Side-chain preferences of a nanobody modelled against a bacterial DUF5615 protein

The starting design was a 113-residue nanobody that sat against a helix of its target, a bacterial DUF5615 domain-containing protein, and reached a neighbouring loop with its CDR3. All structures and outcomes described here are predictions from a model, and none has been checked by experiment.

Target sequence: MKVLFDQGVPAPLRTFLSGHSVETAYEKGWQQLKNGELLNEAEQSNYDIFITTDQNLKYQQALANRRISIIVLSTTSWPKIRTQTSLVIAAIDRAKSNSFEEVLFNT

Starting nanobody: EVQLVESGGGVVQPGGSLRLSCVASRIIPRLDVAAWYRQTPGNQRDWLATITSRDITYYADSVKGRFTVSRDNAKNTVYLQMNSLRPEDTALYYCRDSITGYWGQGTLVTVSS

Predicted structure:
Amino acid sequence: MKVLFDQGVPAPLRTFLSGHSVETAYEKGWQQLKNGELLNEAEQSNYDIFITTDQNLKYQQALANRRISIIVLSTTSWPKIRTQTSLVIAAIDRAKSNSFEEVLFNT
Amino acid sequence: EVQLVESGGGVVQPGGSLRLSCVASRIIPRLDVAAWYRQTPGNQRDWLATITSRDITYYADSVKGRFTVSRDNAKNTVYLQMNSLRPEDTALYYCRDSITGYWGQGTLVTVSS
Repeated sequence: MKVLFDQGVPAPLRTFLSGHSVETAYEKGWQQLKNGELLNEAEQSNYDIFITTDQNLKYQQALANRRISIIVLSTTSWPKIRTQTSLVIAAIDRAKSNSFEEVLFNT
Repeated sequence: EVQLVESGGGVVQPGGSLRLSCVASRIIPRLDVAAWYRQTPGNQRDWLATITSRDITYYADSVKGRFTVSRDNAKNTVYLQMNSLRPEDTALYYCRDSITGYWGQGTLVTVSS
């Protein structure tokens, strides 16, 4: 699948997603876009999944009609994410058009 | 070079059971995160279940309570136990390595009276 990382997502996570095409907002030149603009660009570029650490996204956007799947990581901490990357991979497995899921990381 | 091989498909009556197996080949030395999908003609592959390296399992609502995913790491094998099968479970069933994205060739399950 074609996956876009928001700038808050730790870049090393991409090495655990080798079965997917992963790009970052920075690599696309989209680092200045606000959430609504970023999601619009991602959909127009045919990304399947948008991964973000912005936990407020569910309150900021009407998500019901977007085709892109949204995954929210509950932490920006690479040490916490690194030991639990299978939770992110499983969330990607569950992702469908228009889906929204928050991945919670425990210690 | 075959990466994943599904087996155990066949014809079964409604209410019946089947156990599918997925064996990983040399290219995939360990199935850390594996998933099962199914596909009916003209449709996308539907996710059914995922099992993680810590044996945490996830199920689609359509199969929860009827299907069980499990693993045997010594055999590099993942299983899908399918109980209480219905005609709508008729599909081609695929195993996937969720990390590398490799797919198996599929095994056909037909639920027919």

Residues are numbered sequentially along each chain, not by an antibody scheme. Along the target helix, the nanobody's V33 in CDR1 lay against S86 and I89, and framework W47 covered D93 and R94. From CDR2, T52 met S86, Y58 rested on A90 and R94, and T50 touched A90 while hydrogen bonding to D93. In CDR3, S98 also bonded to D93, and I99 contacted I89 while its backbone bonded to the target loop at S18 and G19. Each mutant was made from, and compared with, the best design so far, called the incumbent.

The first mutant was S53P/I99P/T100R. Besides replacing I99, it changed S53 in CDR2, which grazed the target's S86, and T100 in CDR3, which grazed S18 and G19. It was predicted to improve binding and became the incumbent. P99 kept the contact with I89 and bonded backbone to backbone with both S18 and G19, while P53 and R100 stayed peripheral and T50 settled against D93. Proline restricts backbone motion and may have steadied the loops, but no single mutation could be credited.

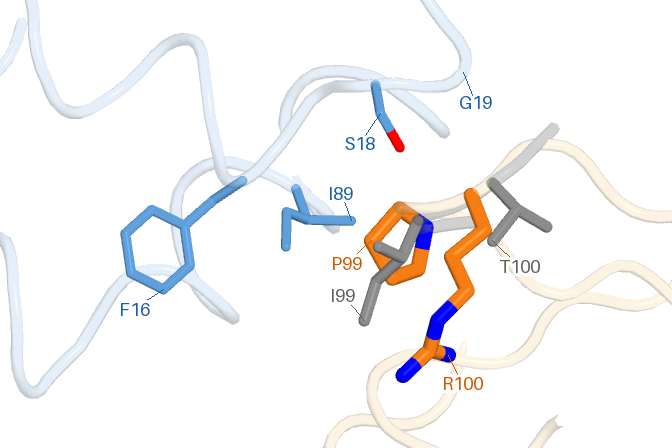
I99P and T100R near target F16, S18, G19 and I89, with old side chains in gray, new ones in orange and target residues in blue. Only one of the repeated predictions is pictured each time, with dashes for its possible hydrogen bonds; the description keeps to bonds found in a majority of the models.

Y58N/P99L/R100T altered the tyrosine lying on the target's A90 and R94, the proline bonded to S18 and G19, and the arginine beside it. Computed binding went down sharply, and the model could not place the nanobody reliably. Loss of the aromatic ring or of the proline's rigidity could each have been responsible.

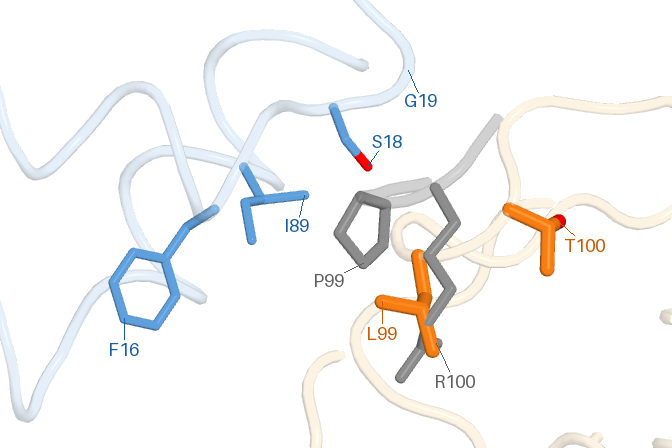
P99L and R100T overlaid on the incumbent's pose, near target F16, S18, G19 and I89.

P53L/Y58Q/S98H replaced the proline at the edge of the target's S86, the tyrosine over A90 and R94, and the serine bonded to D93. This mutant ranked far lower, with no dependable binding mode. Histidine may have been too large for the serine's place, although the other mutations obscured its share.

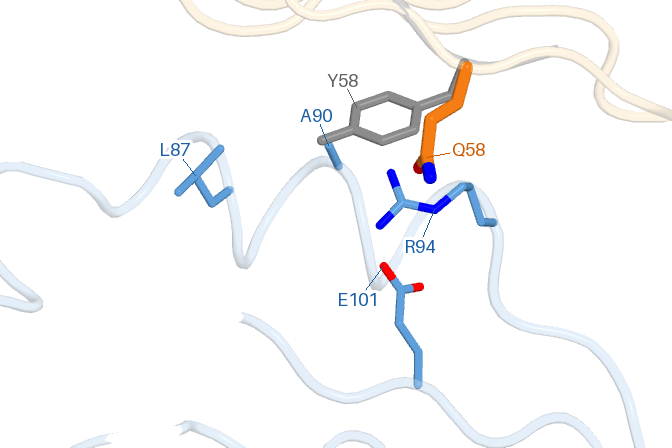
Y58Q overlaid on the incumbent's pose, near target L87, A90, R94 and E101.

R100D reversed the charge of a CDR3 residue that only brushed the target's S18 and G19. It was expected to reduce affinity greatly, and the docking became uncertain. Such slight contacts did not explain the loss; an effect on loop shape or longer-range electrostatics was possible.

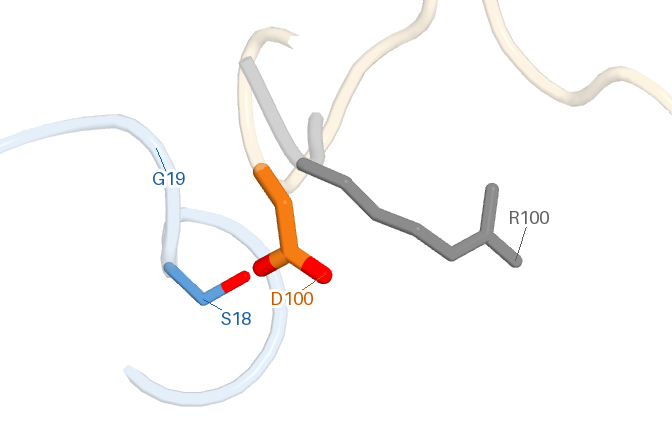
R100D overlaid on the incumbent's pose, beside target S18 and G19.

Y58N was then made alone, exchanging the ring on the target's A90 and R94 for a short amide. Binding was predicted to be severely impaired, again without a credible complex. This mutation was therefore sufficient for a loss like that of the earlier triple mutant containing it. Asparagine probably could not cover the small, nonpolar A90 as tyrosine did.

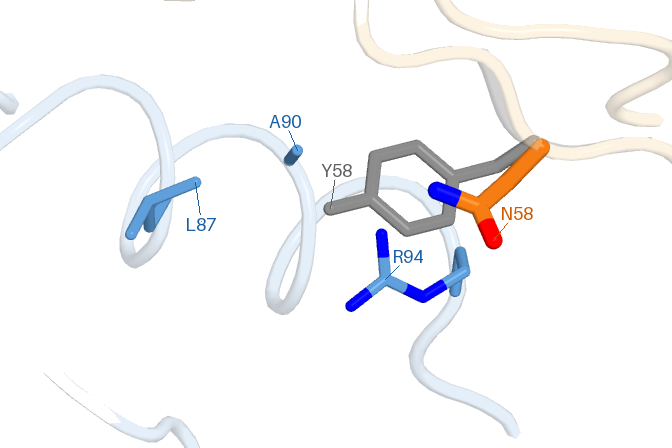
Y58N overlaid on the incumbent's pose, near target L87, A90 and R94.

T52I replaced the CDR2 threonine resting on the target's S86 with a larger, nonpolar residue. Computed binding went up, and the mutation was carried forward. I52 rested on the same serine, P99 gained a further backbone bond to S18, and T50 lost its packing against D93. The threonine hydroxyl had made no hydrogen bond to the target, so extra hydrocarbon probably covered the helix better at little cost.

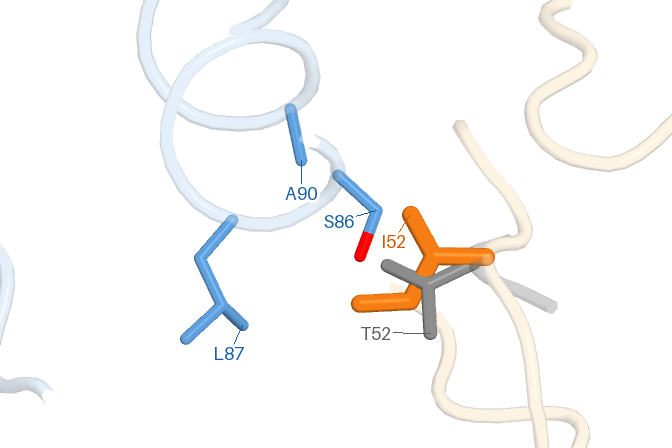
T52I near target S86, L87 and A90.

G101D added an acidic side chain in CDR3, where glycine had scarcely reached the target's G19. The mutation was expected to enhance affinity, and this mutant became the incumbent. D101 hydrogen bonded to the backbone of M1 and lay against G19 and H20. Framework Y37 now touched D93 and bonded to its backbone, and the backbone of S98 bonded to H20, while the Y58 contact with R94 and the extra P99 bond to S18 disappeared. The aspartate seemed to provide a new anchor, around which the interface adjusted.

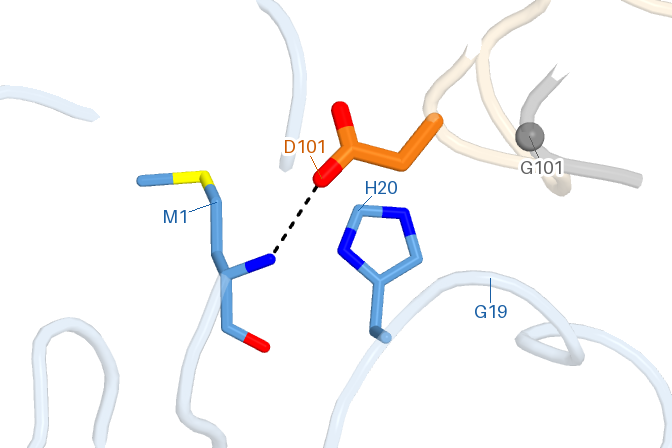
G101D near target M1, G19 and H20.

P99V exchanged the proline that contacted the target's I89 and paired with the S18 and G19 backbone for a branched residue. It ranked much lower. V99 retained a backbone bond to S18 but lost G19 and I89. The Y37 contacts with D93 and the S98 bond to H20 also went, although Y58 regained R94. Since valine is also nonpolar, the proline's shape and constrained backbone were probably what mattered.

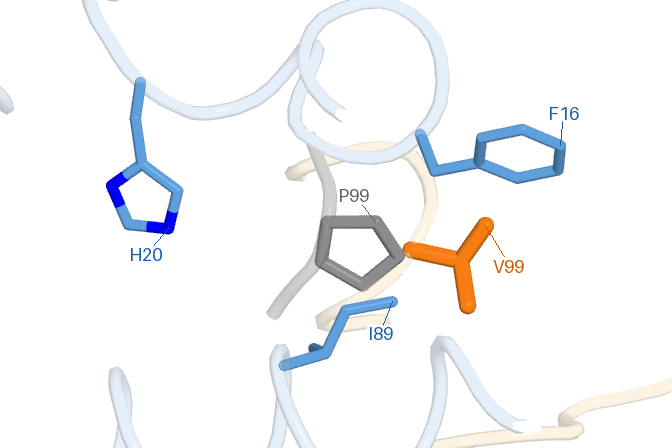
P99V near target F16, H20 and I89.

A35L/S98G/R100N enlarged a CDR1 alanine at the fringe of the target's D93, removed the serine bonded to D93 and H20, and replaced the peripheral arginine. A large fall in affinity was predicted, and no trustworthy pose emerged. Leucine may have crowded D93 just as glycine deprived it of a hydroxyl partner, but the contributions could not be separated.

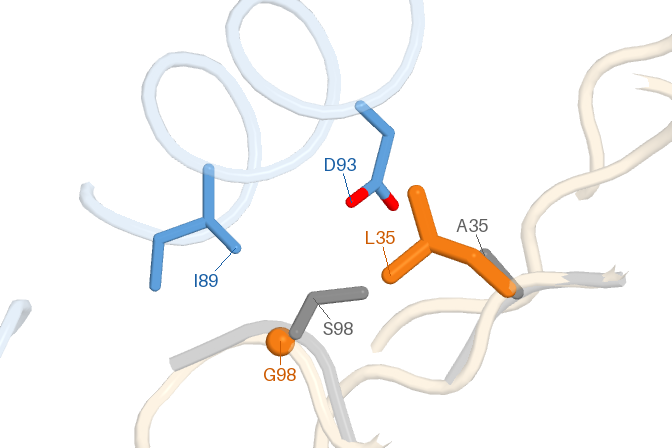
S98G and A35L overlaid on the incumbent's pose, near target I89 and D93.

P99D put a carboxylate in place of the proline between the target's I89 and the loop at S18 and G19. Computed binding dropped steeply. D99 made only glancing contact with S18 and I89, and the Y37 contacts with D93 and the S98 bond to H20 were lost, as with valine. That two such different residues cost the same neighbouring contacts suggested that proline organised CDR3.

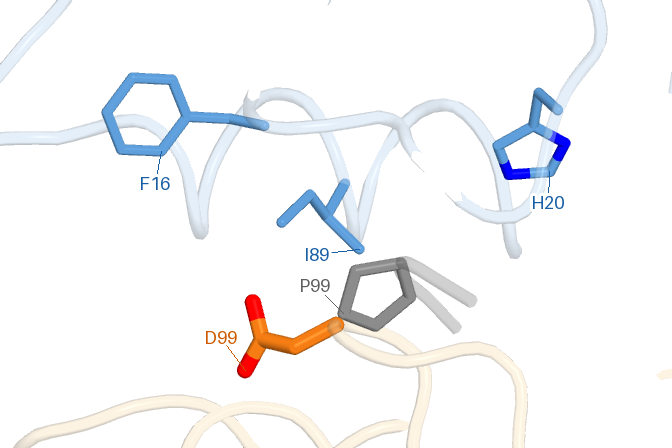
P99D near target F16, H20 and I89.

R96L/S98W/R100N changed three CDR3 residues: R96, which formed a salt bridge with the target's D93 in the incumbent, S98, which bonded to D93 and H20, and the outlying R100. The combination was predicted to impair binding heavily and left the nanobody's position unresolved. Two polar partners of D93 had become large hydrophobic residues, a likely poor match for a carboxylate.

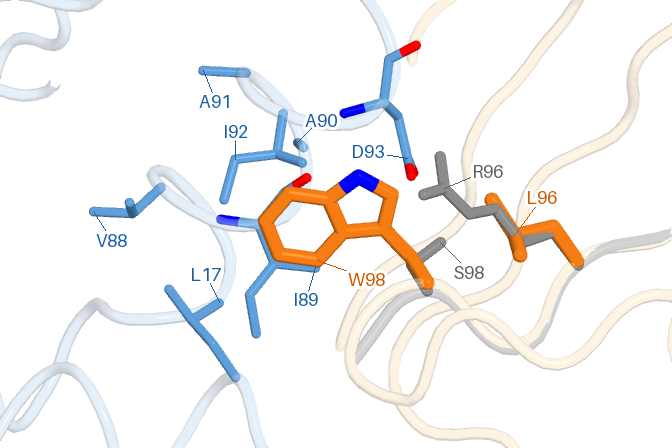
S98W and R96L overlaid on the incumbent's pose, near target L17 and the helix from V88 to D93.

I52V/Y58W/R96N shortened the residue on the target's S86, enlarged the ring on A90 and replaced the arginine paired with D93. It ranked far below the incumbent and had no convincing pose. Loss of the salt bridge was a plausible cause, so the result said little about tryptophan itself.

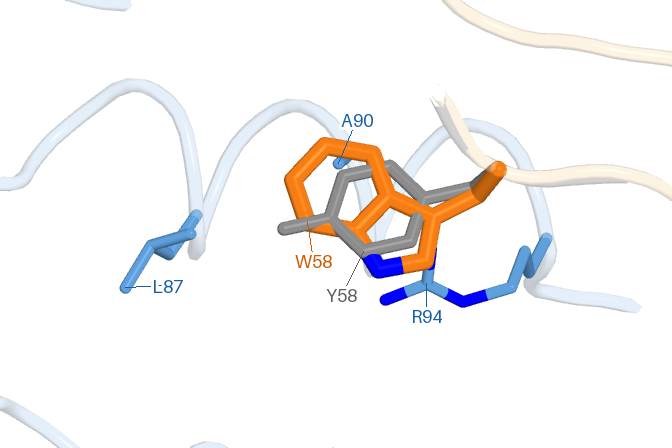
Y58W overlaid on the incumbent's pose, near target L87, A90 and R94.

With I52N, the isoleucine against the target's S86 became an amide of similar size. Affinity was expected to fall substantially, and the model settled on no clear arrangement. Together with the threonine result, this suggested that the position favoured a branched, nonpolar side chain, even though it faced a serine.

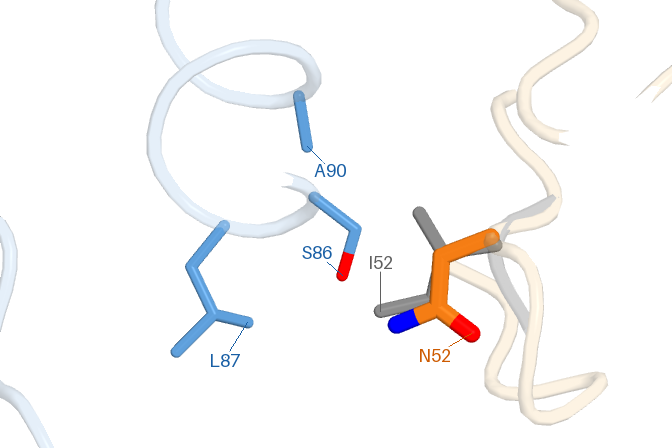
I52N overlaid on the incumbent's pose, near target S86, L87 and A90.

R96N changed only the arginine bridged to the target's D93. Computed binding went down by a wide margin, with no reliable placement. Asparagine lacks both the charge and the reach of arginine, which pointed to the salt bridge as a main support. This mutation alone could have accounted for the result of I52V/Y58W/R96N.

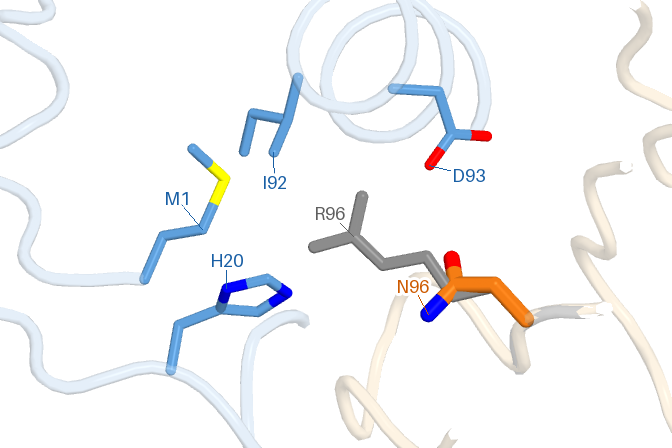
R96N overlaid on the incumbent's pose, near target M1, H20, I92 and D93.

A35S/I52V/Y58M added a hydroxyl at the margin of the target's D93 and changed the residues covering S86 and A90. The mutant ranked lower, though less drastically than the other rejected ones. S35 hydrogen bonded to D93, V52 still met S86 and M58 still met A90. Nonpolar replacements thus preserved a pose where asparagine at either CDR2 position had not. Poorer coverage of the helix may have outweighed the new bond, but none of these mutations was made alone.

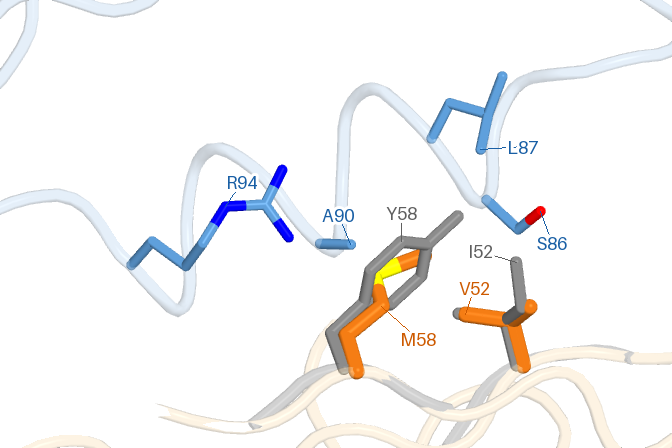
Y58M and I52V near target S86, L87, A90 and R94.

S98Y moved the hydroxyl onto a large ring at the position bonded to the target's D93 and H20. It was predicted to impair binding greatly, and the complex could not be modelled with confidence. There was probably room only for a small side chain, which also agreed with the mutants containing histidine or tryptophan here.

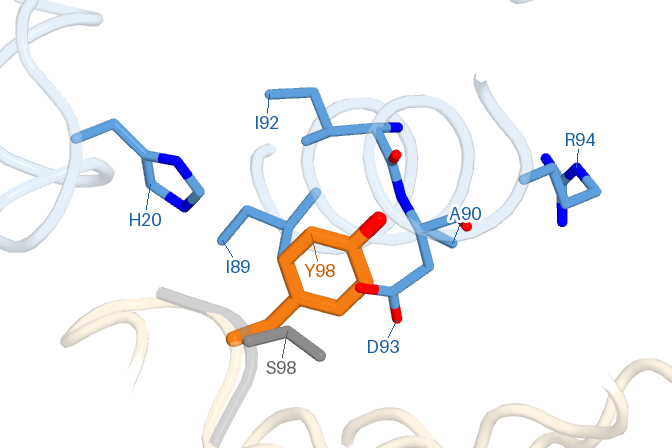
S98Y overlaid on the incumbent's pose, near target H20, I89, A90, I92, D93 and R94.

The best design overall was T52I/S53P/I99P/T100R/G101D. It ranked far higher than the starting nanobody, and its interface was predicted with confidence.

Final nanobody: EVQLVESGGGVVQPGGSLRLSCVASRIIPRLDVAAWYRQTPGNQRDWLATIIPRDITYYADSVKGRFTVSRDNAKNTVYLQMNSLRPEDTALYYCRDSPRDYWGQGTLVTVSS

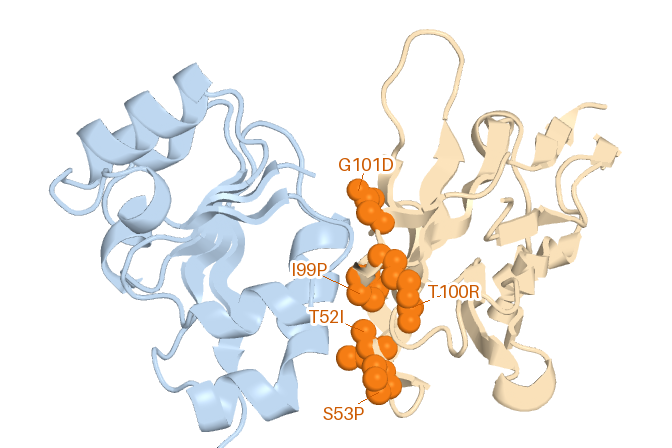
The final complex, with the target in pale blue, the nanobody in pale orange and the side chains that differ from the start as orange spheres.

The predictions favoured a binder that surrounded the target's D93 with polar partners: a long cation at position 96, a small hydroxyl residue at 98, and hydrogen bonds from T50 and Y37. Along the rest of the helix they favoured nonpolar cover, with isoleucine at 52 on S86 and tyrosine at 58 on A90, supported by V33, W47 and P53. At the target's loop residues, they favoured proline at 99 to pair with the S18 and G19 backbone, and aspartate at 101 to reach M1 and H20. They disfavoured short amides at binder positions 52, 58 and 96, bulk at 98, valine or aspartate at 99, and aspartate at 100, even though the same residue one position later was predicted to improve binding.